User: What surface does this 64-residue minibinder cover on its target, a NUDIX domain-containing protein from Sphingomonadales?

Target: MASFRDRWTVLGERVLLARPPYVTVTQQQVRTSAGATIDDFYRVDLASFAVCVPQLADGGIMTLWQYKHGPQAYGLSFPAGYLEPGEEPLAACQRELLEETGLAGGDWSHLGSFVDNGNQRGSLGHFYLATGCHFAGEPDHGDLEEMELRVMRPNEIDAALAAGQIQILHHAAAWSLARGALLG

Starting binder: MRRRYSLSPEHRAAARFWLRRQAPAGLRSEDIERLDDDELIEALARAFGYDDEAEIERFAENFR

Predicted structure:
Amino acid sequence: MASFRDRWTVLGERVLLARPPYVTVTQQQVRTSAGATIDDFYRVDLASFAVCVPQLADGGIMTLWQYKHGPQAYGLSFPAGYLEPGEEPLAACQRELLEETGLAGGDWSHLGSFVDNGNQRGSLGHFYLATGCHFAGEPDHGDLEEMELRVMRPNEIDAALAAGQIQILHHAAAWSLARGALLG
Amino acid sequence: MRRRYSLSPEHRAAARFWLRRQAPAGLRSEDIERLDDDELIEALARAFGYDDEAEIERFAENFR
């Protein structure tokens, strides 16, 4: 059988910055599969998150128009947030949906989980589609003044994506994955 | 006068919350509090872009 090259070996590491739960930066010494040694390979650990594409019982998709400081701009997004310590990804997603929109979902599908940065690790994101969503309670009032809820049809979200209104990679991925499952 | 919708207290609170945030600048909180459940559902549905009676009835299904 053709051999595949082994994973790289972490020979040593040093934490350069630790600010949990937000960010940890580690400098690694690694040996590549070709045998080269790299003394300054960086790992950045960011918080895990969950993202929900919530479809209402009538077929409309609840979306958010909100500011994100990474791009320093307003854009279209879906309910999302960080996992709390010990929290399962689905539970985190359901909690964030309720807090941000007041919705609870009927049927949940896991669309996938992905590391968002191939070289430095970054975050692990968990992606869900929730169908048959209904209003279940009053949203948590926290940061809600900084967001506007919108109900959009799938083709309106397609158009928003094409127009560059979804500026965050994991929200674009969330819609693309959900759109495939809704066609499916 | 015919009532078409009856909201739970939790649903009425949520609907009022979102209507205050979604409504045109001229609609004040005391005006929202005076809306009955039919008026509240219709106003919120219109704020989300549901415009005719059939669309508003579909929107109301989200308050089960």

Advisor: It covers the target's loop from F135 to P139, the nearby strand residues L56, L149 and V151, and helical T101 and L144, using mainly its own helices 1, 3 and 4. All structures and changes in binding here are predictions, not measurements.

User: The binder's W18, in helix 1, touches target T101, P139 and L149, and F48, in helix 3, touches L149 to V151. Should W18M/F48L keep, gain or lose binding?

Advisor: It is predicted to gain, and becomes the reference, the best design so far. M18 trades P139 for F135, while L48 reaches target M62 and forms a backbone hydrogen bond with V151. Smaller hydrophobic residues may settle closer, though neither earns the credit alone.

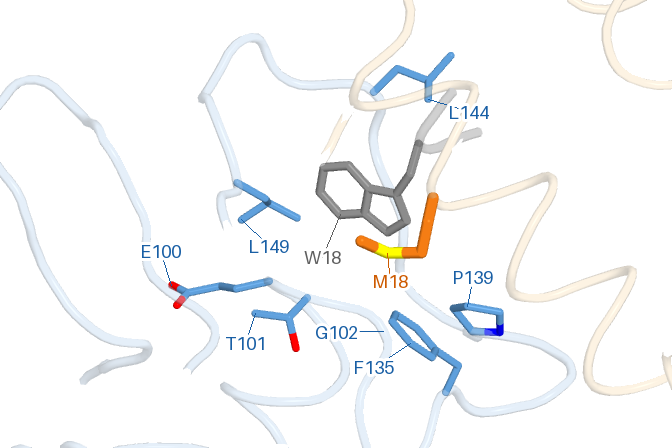
W18M near target T101, F135 and L149, with the old side chain gray, the new one orange and target residues blue. Dashes in these pictures mark polar contacts in a single prediction; a bond that most other predictions lack is treated as absent in the text.

User: In helix 1, E10 grazes target A136 and G137, M18 touches T101, F135 and L149, and R21 hydrogen-bonds to E100's backbone. Would E10K/M18T/R21T help or hurt?

Advisor: Hurt badly, by prediction, with no reliable pose. Threonines may be too short for those contacts, but the three effects are entangled.

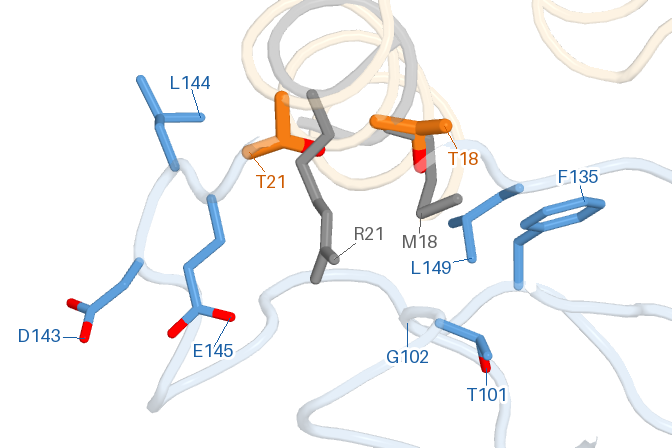
M18T/R21T overlaid on the earlier pose, near target T101, L144 and L149.

User: A14, in helix 1, rests against target F135 and A136. True or false: A14F is expected to bind less tightly than the reference.

Advisor: True. F14 touches F135, G137 and P139, but the binder's M18 loses T101 and F135, suggesting that the ring crowds its neighbour.

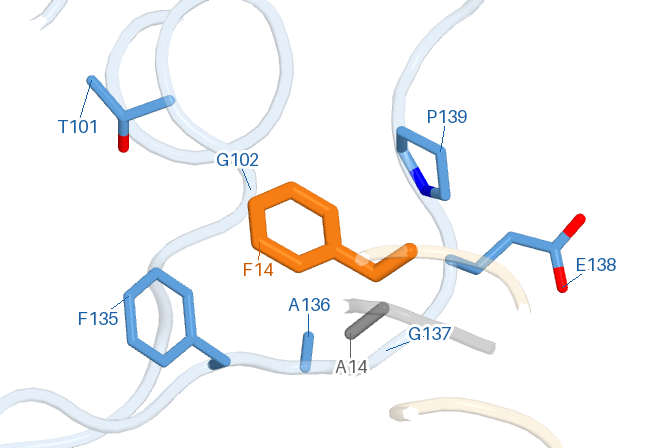
A14F beside target F135, G137 and P139.

User: E10 only brushes target A136 and G137. How does E10P affect the predicted favourability of binding?

Advisor: It drops sharply, and no dependable complex emerges. Proline lacks a backbone NH and probably distorts helix 1.

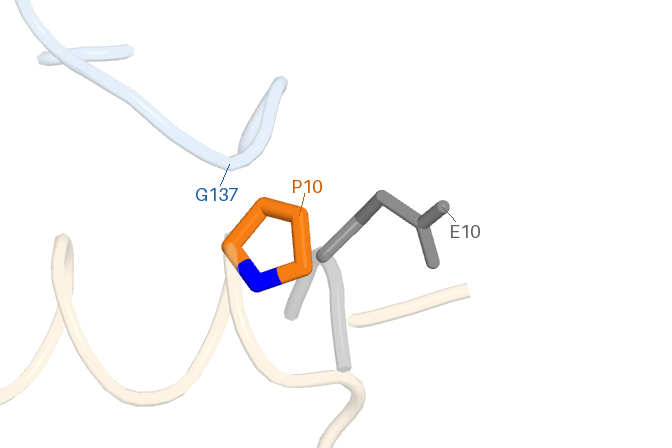
E10P near target G137.

User: A14 touches target F135 and A136, M18 touches T101, F135 and L149, and L48 touches M62, L149 and V151. Is A14V/M18W/L48F likely to keep, gain or lose binding?

Advisor: Likely to gain, making it the new reference. The pose shifts: V14 meets F135, G137 and E138, W18 hydrogen-bonds to T101's backbone, and F48 lies against L149 and V151. This mutant is simply the start plus A14V, so valine improves on that design, perhaps by filling a shallow space.

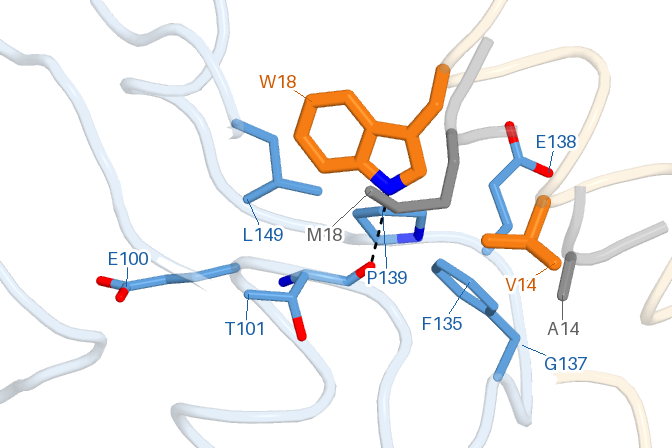
A14V/M18W among target T101, F135, G137 and L149.

User: E10 still skims target A136 and G137. Would E10P help or hurt this reference?

Advisor: The prediction is that it hurts greatly. Again there is no credible pose, consistent with a disturbed helix.

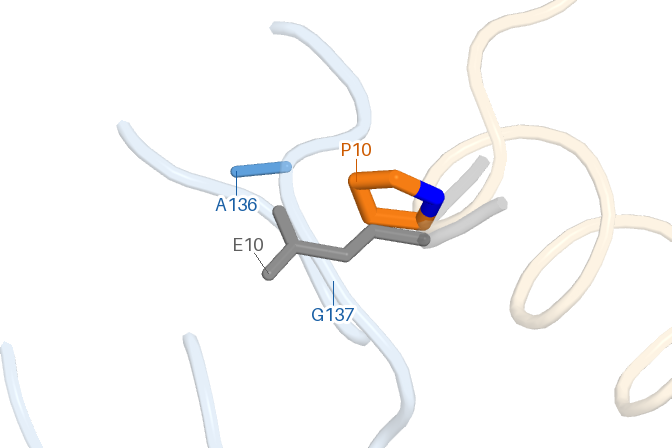
E10P near target A136 and G137.

User: F17, in helix 1, lies on target E138, P139 and L144. True or false: F17M weakens predicted binding.

Advisor: True. M17 touches only G137 and E138, and the binder's W18 loses its hydrogen bond and Q22 some packing. Methionine may still take up room without supplying the ring's contacts.

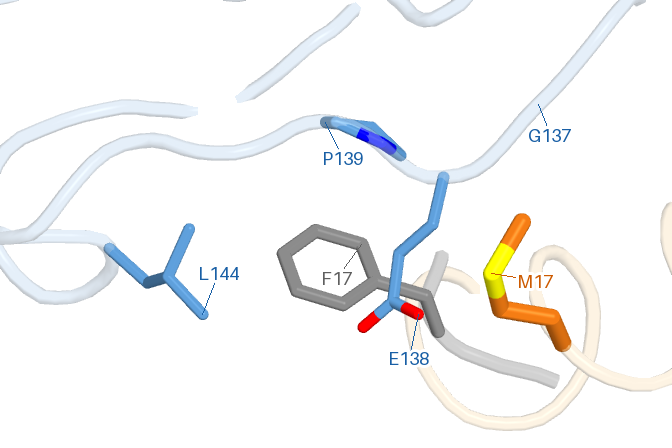
F17M beside target G137, E138, P139 and L144.

User: In helix 1, R12 has no lasting contact, V14 touches target F135, G137 and E138, and Q22 touches E148 and hydrogen-bonds to L149's backbone. What does R12Q/V14A/Q22M do to computed favourability?

Advisor: It falls steeply. Q12 makes no steady contact, A14 keeps only G137, and M22 just grazes L149. Lost packing and a lost hydrogen bond could both contribute.

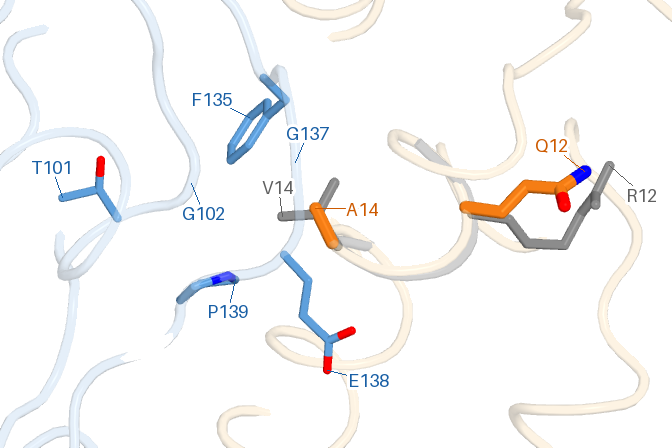
R12Q/V14A, with target F135, G137 and E138.

User: With E10 at the edge of target A136 and G137, and V14 on F135, G137 and E138, should E10P/V14F keep, gain or lose binding?

Advisor: A heavy loss is predicted, with no trustworthy pose. Proline alone does that, so this says little about F14.

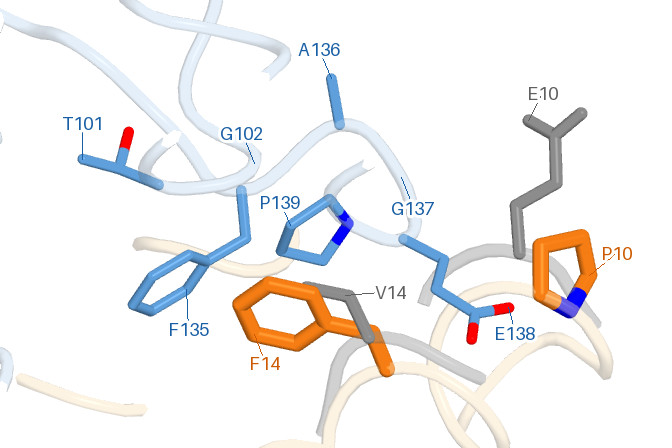
E10P/V14F near target F135 to P139.

User: Would V14F/A25E help or hurt? V14 has those same contacts, and A25, in a binder loop, has no stable ones.

Advisor: It is expected to hurt considerably. F14 reaches target G102, F135 and G137, E25 finds no steady partner, and the binder's W18 loses T101. Crowding is plausible again, though E25 may contribute.

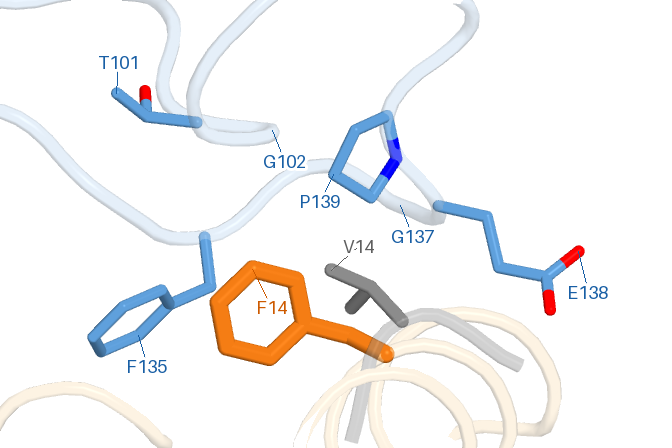
V14F beside target T101, G102, F135 and G137.

User: F17 covers target E138, P139 and L144, Q22 bonds to L149, and N62, in helix 4, touches L56 and F135. True or false: F17L/Q22V/N62S is predicted to bind less tightly.

Advisor: True, by a wide margin, and its placement is uncertain. Three contacting side chains shrink together, so none can be singled out.

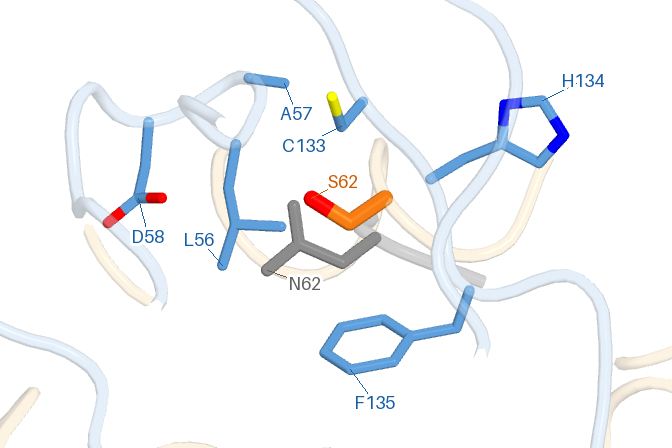
N62S near target L56, D58 and F135.

User: Q22 touches target E148 and L149 and hydrogen-bonds to the latter's backbone. How does Q22W affect modelled favourability?

Advisor: It plunges, leaving no convincing pose. The exposed edge of this strand probably suits glutamine's slender amide better than a bulky ring.

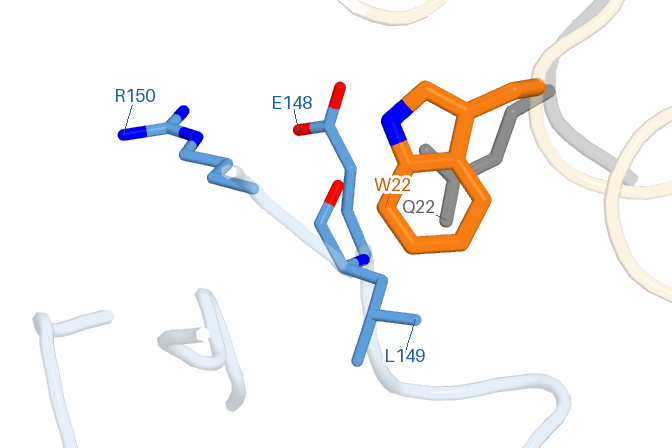
Q22W overlaid on the earlier pose, beside target E148, L149 and R150.

User: F17 sits on target E138, P139 and L144, Q22 on E148 and L149, and F63, in helix 4, on F135. Is F17Y/Q22M/F63Y expected to keep, gain or lose binding?

Advisor: To lose a great deal, with no reliable docking. Methionine cannot make Q22's hydrogen bond, but either added hydroxyl might also interfere.

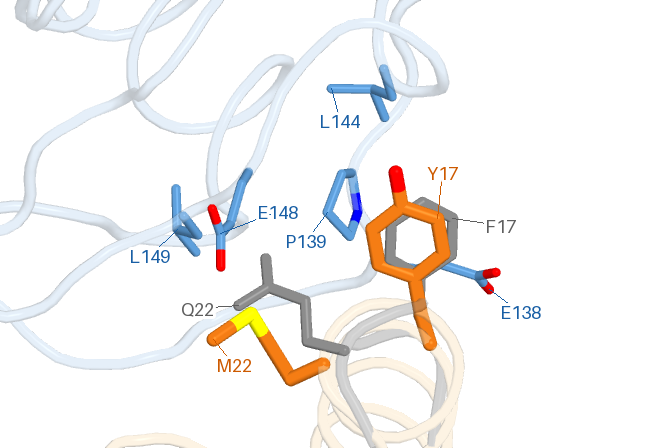
F17Y/Q22M overlaid on the earlier pose, near target P139, L144 and L149.

User: Would F17G help or hurt, given the ring's contacts with target E138, P139 and L144?

Advisor: Help, according to the prediction, and it becomes the reference. G17 hardly touches E138, but the binder's W18 gains target M62 and F135 and moves its hydrogen bond from T101 to G137's backbone. Removing the side chain may let tryptophan settle in a way that methionine at 17 does not.

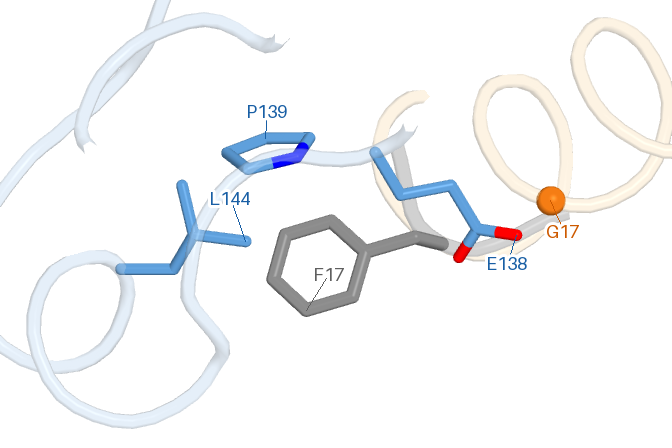
F17G beside target E138, P139 and L144.

User: V14 now touches target F135 and G137. True or false: V14F lowers predicted affinity.

Advisor: True, greatly, and no secure pose remains. This substitution stands alone, strengthening the inference that a ring is too large here.

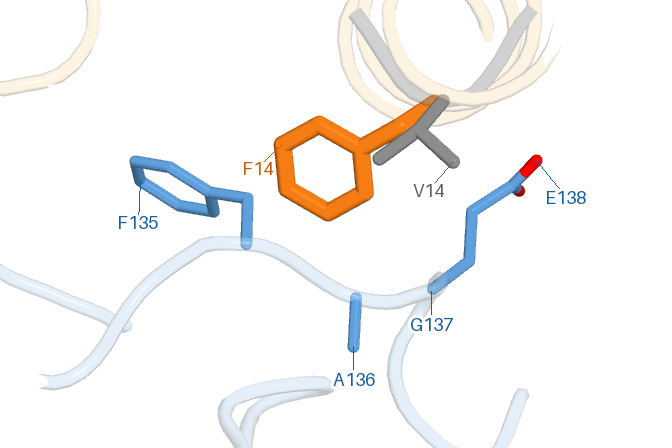
V14F overlaid on the earlier pose, near target F135 and G137.

User: H11, in helix 1, now has no persistent target contact. How does H11Q affect computed favourability?

Advisor: It rises, and this mutant becomes the reference. Q11 has no persistent contact either, so the contacts do not explain the gain.

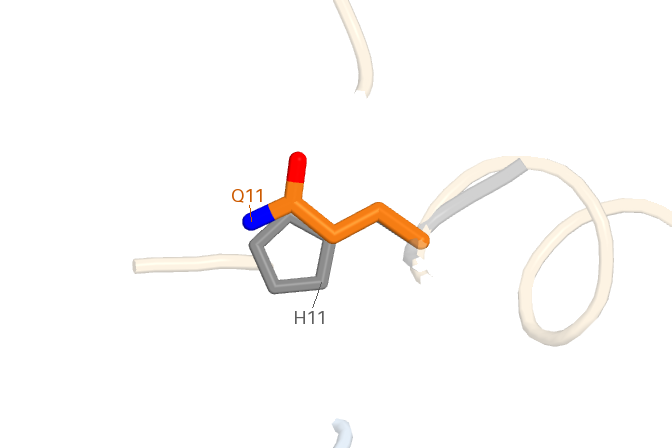
H11Q, with no target residue close enough to draw.

User: E10 now makes no steady contact, while V14 rests on target F135 and G137. Should E10P/V14F keep, gain or lose binding here?

Advisor: It is predicted to lose heavily, without a believable pose. Each substitution is damaging alone in earlier references, presumably through helix distortion and crowding respectively.

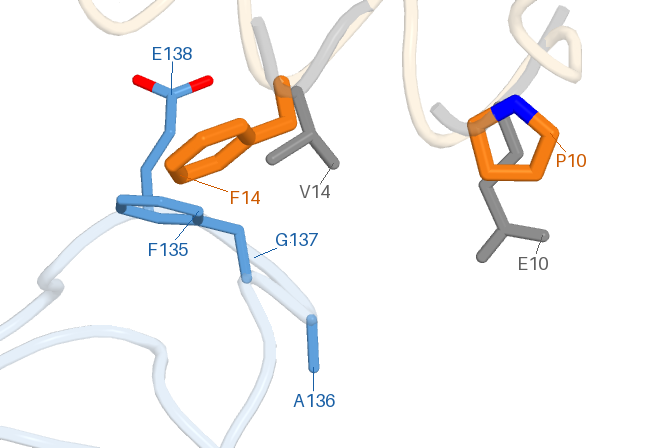
E10P/V14F overlaid on the earlier pose, near target F135 to E138.

User: Which design is best overall?

Advisor: The one carrying H11Q/A14V/F17G, predicted to bind far better than the start, with a confidently modelled interface.

Final binder: MRRRYSLSPEQRAVARGWLRRQAPAGLRSEDIERLDDDELIEALARAFGYDDEAEIERFAENFR

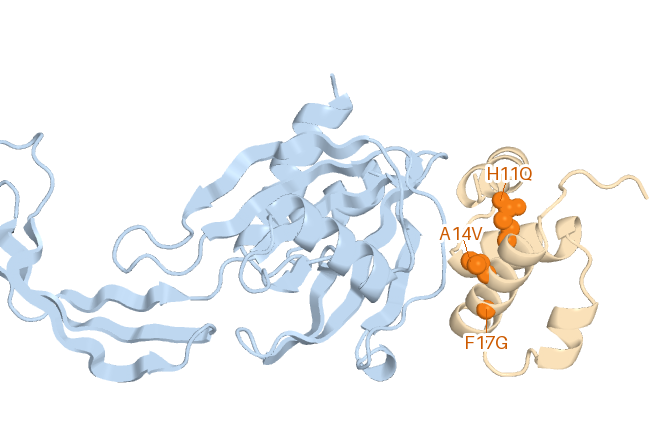
The final complex, target pale blue and binder pale orange, with side chains that differ from the start as orange spheres.

User: What does this target want from a binder?

Advisor: The predictions favor hydrophobic packing around the target's F135, which the binder's V14, W18, F48, F59 and F63 all touch. Position 14 suits a modest side chain such as valine. W18 also spans target M62, T101, P139 and L149, apparently helped by glycine at 17, while the binder's R21 lies over P139 and L144. Methionine at 18 with leucine at 48 also works in the starting background.

Polar groups complete the interface. The binder's Q22 hydrogen-bonds to target L149's backbone, N62 to A57, D58 and F135, and Y50 to D58, while E55 forms a salt bridge with R153. Of these, only Q22 is substituted alone, so the others' importance is inferred mainly from structure. Glutamine is preferred to histidine at 11, for unclear reasons.

The predictions argue against proline at 10, phenylalanine at 14, methionine at 17, and giving up the amide at 22.